# Mutating a minibinder against succinyl-CoA:3-ketoacid coenzyme A transferase

The target is mitochondrial succinyl-CoA:3-ketoacid coenzyme A transferase from Leotiomyceta, possibly a single domain of it.

Target sequence: MADKTKIRYTYRGYEAWQASEPQLKKLIQDDTGVEFWIETRSIPPMGIPPPVTKDCVEKLKELDGVEVNEIEEDD

Starting binder: RLIDNFNYLIALSGGPSPAEQREFERFLREQEADFRPAIEEIERFLRRTGNEDGDMSRFSEEQRREYERLWTKILVRLQDRLERYLRARQ

All structures here are computer models, and all effects on binding are predicted from them rather than measured.

## F6W

Checked in silico, F6W looks like a binder upgrade. Loop residue F6 lies against target I38 and T40, whereas the larger W6 has no lasting target contact. The pose shifts: binder L9 forms a backbone hydrogen bond with target R41, and binder I10 reaches target I38. The gain probably comes from this rearrangement. F6W becomes the working design.

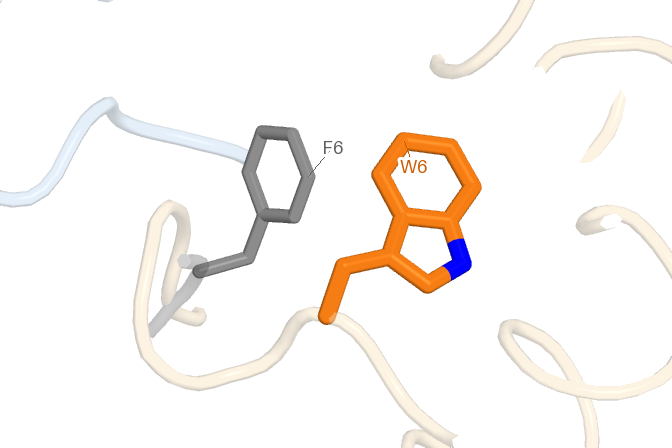
F6W, with the old binder laid onto the new pose and no target residue near enough to draw; close-ups show old side chains in gray, new ones in orange and target residues in blue. Here and below, any dashes link polar atoms that lie close in one sampled model; the description keeps to bonds found in a majority of the models.

## G14P + L75Y

In terms of binding the target, G14P + L75Y presumably makes the binder far inferior to the working design. Loop residue G14 only grazes target K25 and F36, while L75, in helix 2, rests on target I48. The variant cannot be placed reliably on the target. Proline may overconstrain the loop, or tyrosine may crowd the interface. Both are dropped.

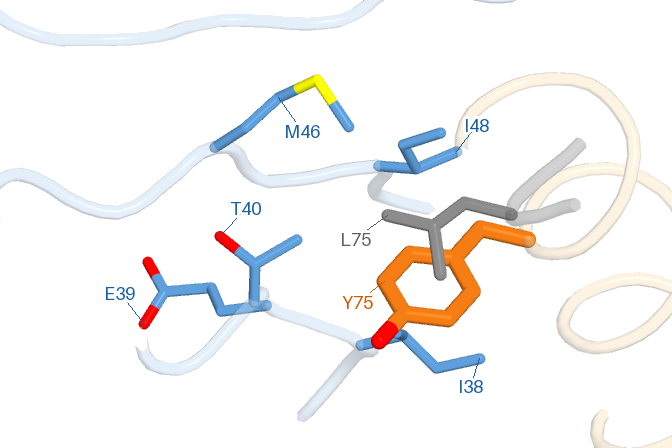
L75Y with target I38, E39, T40, M46 and I48.

## Y8E + S13Q

In silico, Y8E + S13Q should lower affinity sharply. Loop residue Y8 merely brushes target R41, but S13, on the binder's strand, hydrogen-bonds to target K25 and W37 and lies against E39. Disturbing that strand pairing could be costly, but the variant yields no trustworthy complex, so the cause stays open. Neither mutation is kept.

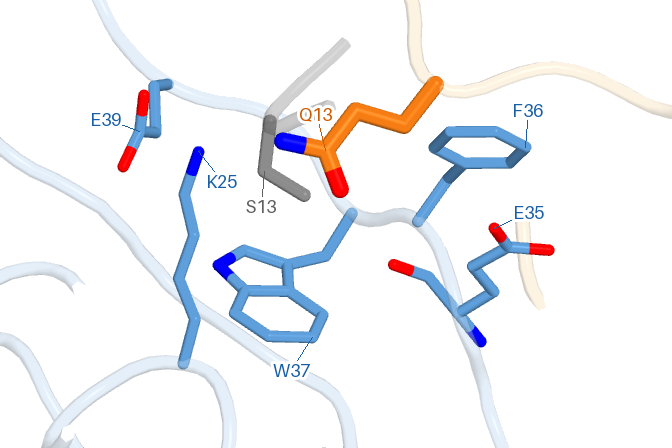
S13Q, laid onto the earlier design's pose, with target K25, E35, F36, W37 and E39.

## V76M + E83L

If V76M + E83L is made, the binder is predicted to bind about equally well. In helix 2, M76 keeps valine's contact with target I71 but loses target K6, and L83 meets target P50 just as glutamate does. Larger or greasier side chains seem to add little here. The working design stands.

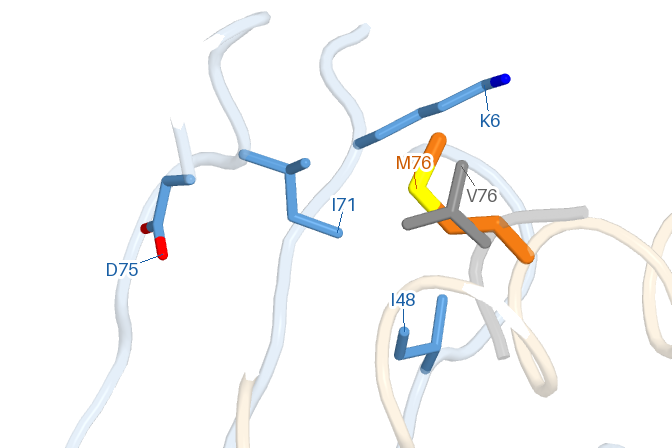
V76M with target K6, I48, I71 and D75.

## I10V

When I10V is applied, predicted binding persists essentially unchanged. One carbon shorter, this strand residue lets go of target E39 but still touches target I38 and hydrogen-bonds through its backbone to target R41. A smaller branched side chain apparently suffices. The working design retains I10.

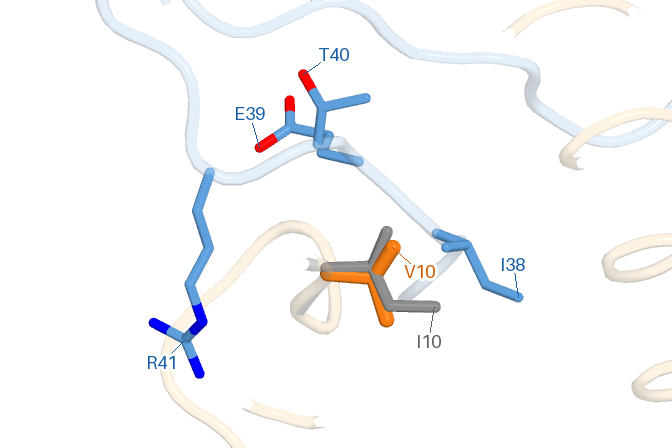
I10V with target I38, E39, T40 and R41.

## L82Y

For L82Y, computed binding is steady. Leucine and tyrosine both rest against target I38 from helix 2, so the ring finds no new partner. Elsewhere, binder I10 slips off target E39. L82 stays.

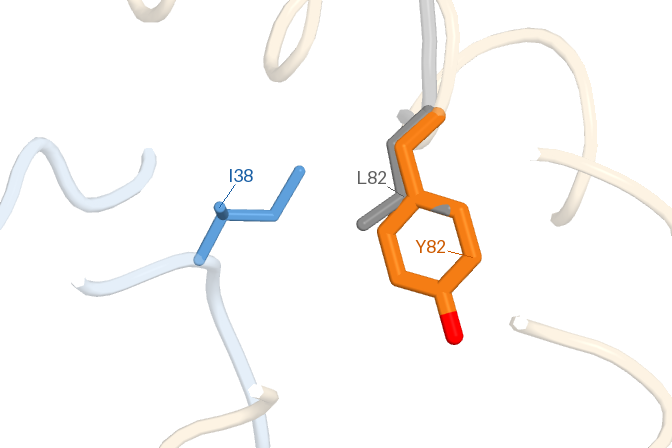
L82Y with target I38.

## T72N + L82I

Checked in silico, T72N + L82I looks like a major downgrade. In helix 2, N72 preserves threonine's hydrogen bond to target R8 but loses its nonpolar contacts with target I48 and I71. I82 still meets target I38. Farther away, binder I10 loses target E39 and R41, and binder E20 leaves target F36. Asparagine and isoleucine both favor helices less than leucine does, so a disturbed helix is conceivable, but the blame cannot be assigned. Both are discarded.

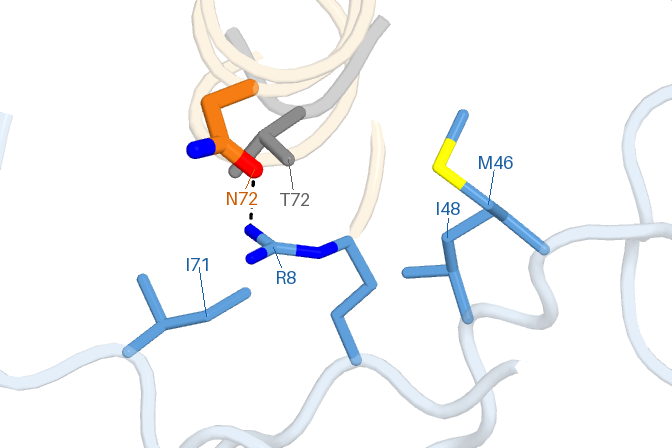
T72N with target R8, M46, I48 and I71.

## E62A

In terms of binding, E62A presumably leaves the binder on par with the working design. Neither side chain at this helix 2 position makes lasting contact with the target, which likely explains the indifference. E62 remains.

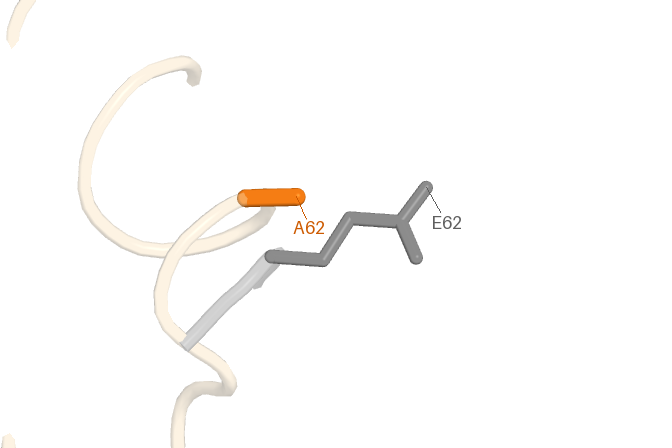
E62A, with no target residue near enough to draw.

## A11R + S13K + E68I

In silico, A11R + S13K + E68I should raise affinity. On the strand, R11 keeps alanine's backbone bond with target E39 and adds side-chain contact there, though it brings a positive charge near target R41. K13 gives up serine's bond to target K25, keeps the backbone pairing with target W37 and gains a salt bridge to target E21.

In helix 2, I68 removes a negative charge beside target E67 and touches target R8 as well as M46. Better charge matching is a plausible reason for the gain, though no mutation can be credited alone. All three enter the working design.

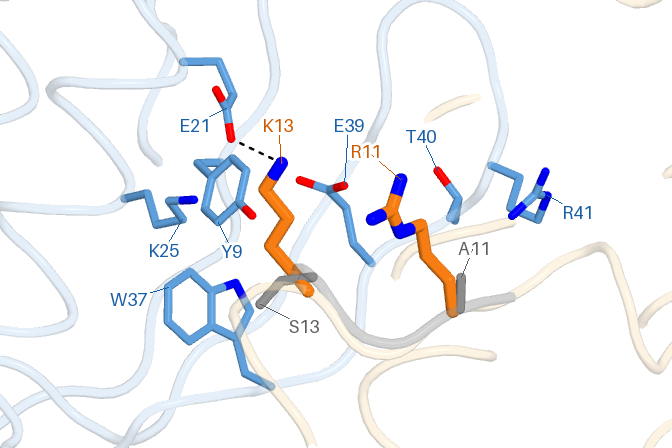
S13K and A11R with target E21, K25, W37, E39 and R41.

## L9F + R64E

If L9F + R64E is made, the binder is expected to bind worse. In the loop, F9 keeps the backbone bond with target R41 and adds contact with target T40 and S42. In helix 2, R64 has a salt bridge to target E67 and a hydrogen bond to the backbone of target Y11; E64 has neither. Binder M56 and W71 also lose their packing. Reversing the charge opposite a glutamate is the likelier culprit. Neither is carried forward.

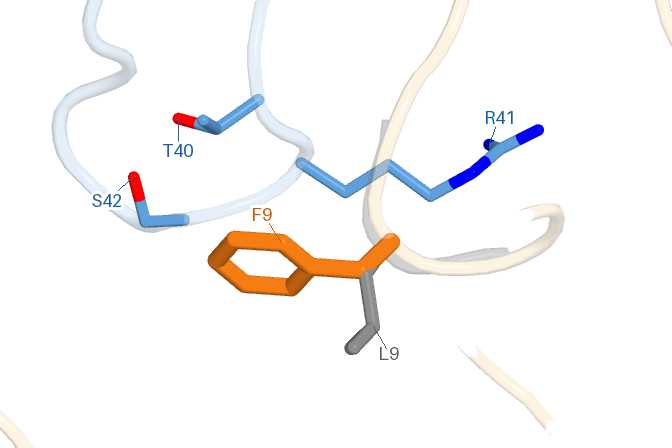
L9F with target T40, R41 and S42.

## Y8D + G54M

When Y8D + G54M is applied, modelled binding strengthens. D8 loses tyrosine's backbone bond to target R41 and only skims that residue, while binder N7 and I10 regain their bonds to it. Loop residue G54 has no stable contact, but M54 lies along target R41 and S42 and pairs its backbone with target I43. Engaging this target loop may account for the gain, although aspartate could also contribute. Both join the working design.

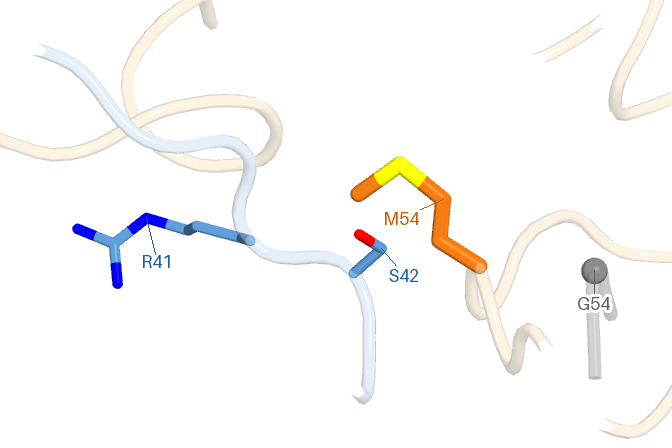
G54M with target R41 and S42.

## R11K + M54T

For R11K + M54T, predicted binding holds level. K11 preserves the backbone bond and salt bridge that R11 now makes with target E39. T54 loses methionine's contact with target R41 but retains S42 and the backbone bond to I43. The shared features, a positive charge and backbone pairing, seem to matter more than the exact side chains. R11 and M54 stay.

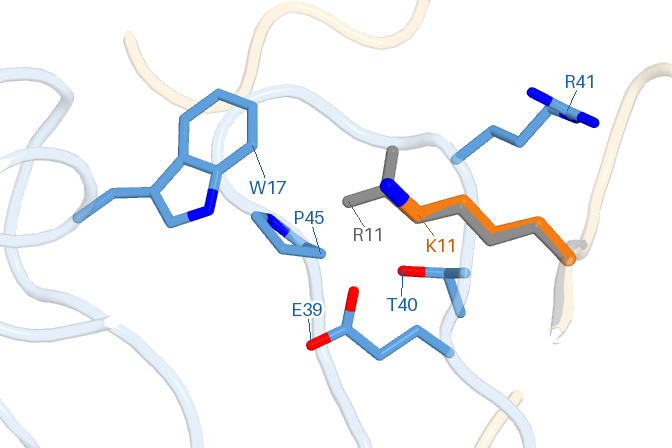
R11K with target W17, E39, T40, R41 and P45.

## M54S + Q79A

Checked in silico, M54S + Q79A looks like a downgrade. S54 keeps the same target contacts as T54, though binder M56 and Y67 both lose target S42. In helix 2, Q79 leans on target W37 and hydrogen-bonds to the backbone of target I38; alanine has neither the reach nor the amide for this. Since T54 is tolerated, Q79A is the stronger suspect, but it is not tested alone. Both are set aside.

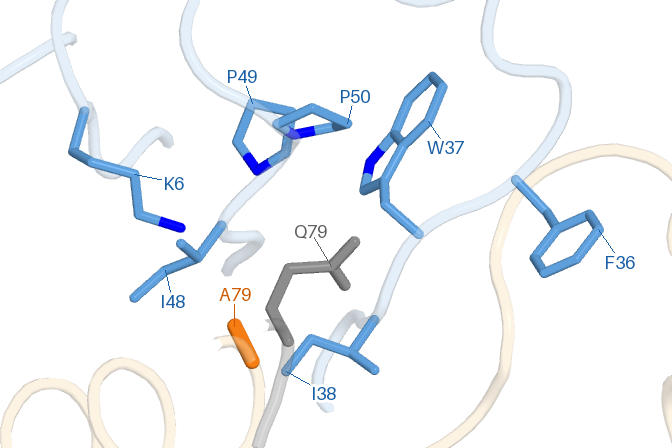
Q79A with target F36, W37, I38, I48, P49 and P50.

## E20R + R64W + L82W

In terms of binding, E20R + R64W + L82W presumably makes the binder inferior to the working design. In helix 1, R20 removes a like-charge pairing with target E35 and still touches target F36. W64 rests on target T10, sacrificing arginine's hydrogen bond there and its salt bridge to target E67. W82 scarcely reaches target I38, which leucine contacts well. The result fits a need for R64, as with R64E, though the other mutations may share the cost. None is kept.

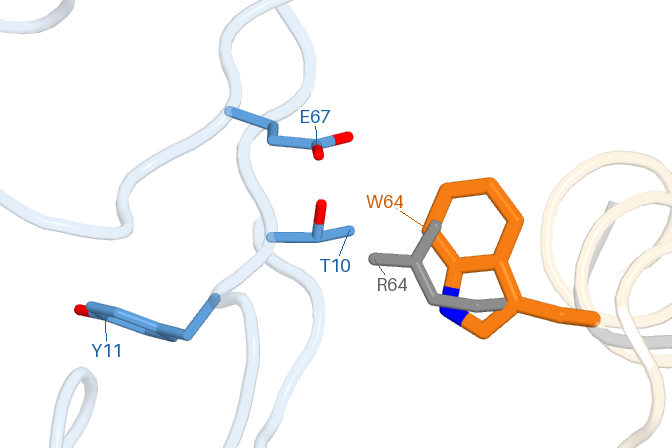
R64W with target T10, Y11 and E67.

## W71M

In silico, W71M should not appreciably alter affinity. In helix 2, W71 covers target T40 and M46, while methionine touches only T40. Binder L75 picks up target I38, E39 and T40, perhaps compensating for the missing ring. The working design keeps W71.

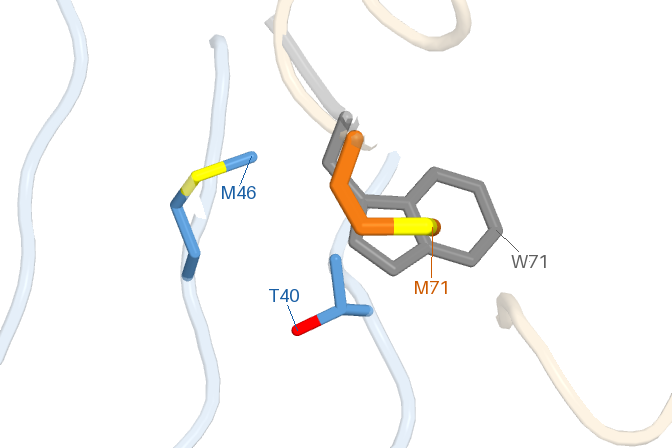
W71M with target T40 and M46.

## G15T + E20D

If G15T + E20D is made, the binder is predicted to bind better. G15, in the loop after the strand, has no persistent contact. T15 hydrogen-bonds to target Q29 and pairs its backbone with target E35. D20 behaves like glutamate, touching target F36 and still sitting near the like charge of target E35. The new bonds point to threonine, which may extend the strand pairing, but its effect is not isolated. Both enter the working design.

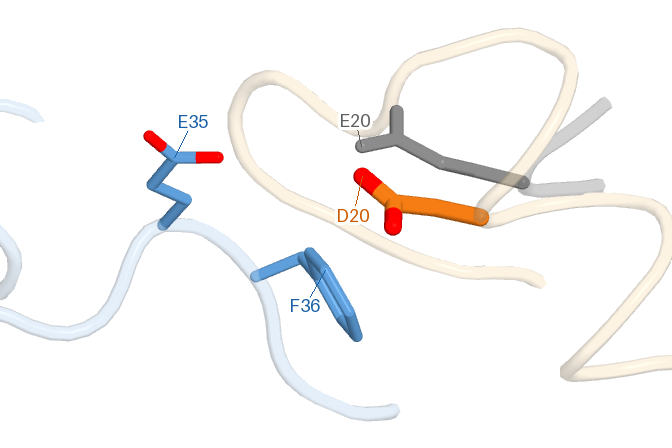
E20D with target E35 and F36.

## N7S + I10V

When N7S + I10V is applied, computed binding stays about the same. Loop residue S7 and strand residue V10 retain their backbone bonds to target R41, and V10 still meets target I38. Such bonds depend little on the side chain, which probably explains the tolerance. Neither is adopted.

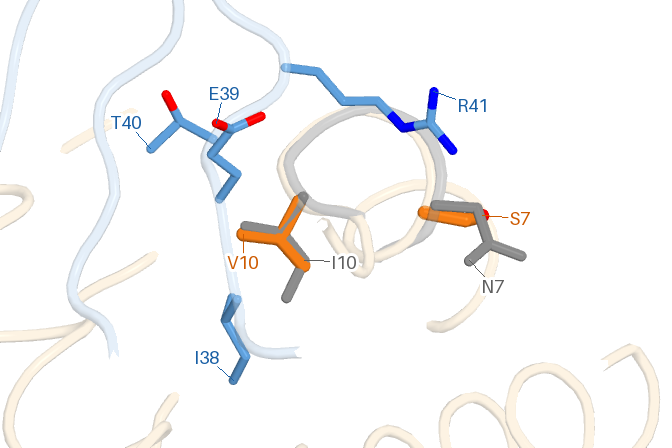
I10V and N7S with target I38, E39, T40 and R41.

## What the target wants

The best design carries F6W + Y8D + A11R + S13K + G15T + E20D + G54M + E68I. Its interface is modelled with confidence, and it is predicted to bind far better than the starting binder.

Final binder: RLIDNWNDLIRLKGTPSPADQREFERFLREQEADFRPAIEEIERFLRRTGNEDMDMSRFSEEQRREYIRLWTKILVRLQDRLERYLRARQ

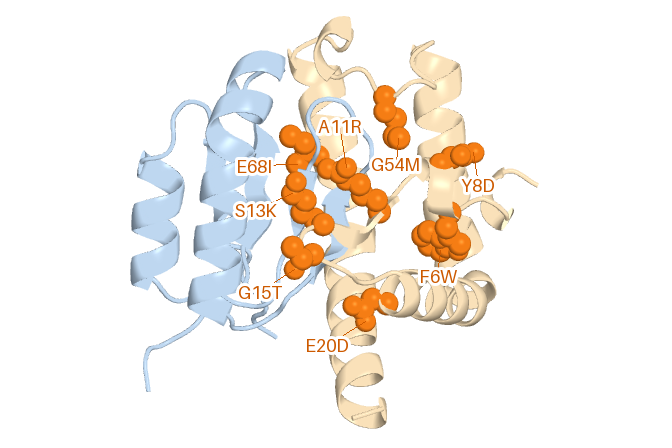
The final complex, with the target in pale blue, the binder in pale orange and side chains that differ from the start as orange spheres.

The predictions favor backbone pairing along target E35 to I43, supplied by binder L9, R11, K13, T15, M54 and M56. Around it, they favor positive side chains facing target glutamates: arginine or lysine at binder 11 for E39, lysine at 13 for E21, and arginine at 64 for E67. Binder T15, T72 and Q79 offer polar groups to target Q29, R8 and the I38 backbone, respectively. Most of these preferences are inferred from combined mutations.

Nonpolar contact centers on target I38, covered by binder I10, F24, L78 and L82, and on target M46 and I48, covered by binder I68, W71 and L75. V10, M71 and Y82 are each tolerated without a predicted gain. At binder 6, tryptophan is favored over phenylalanine, apparently through the pose it brings about.

The predictions argue against replacing binder R64 or trimming Q79 to alanine, and most strongly against the pairs G14P + L75Y, Y8E + S13Q and T72N + L82I.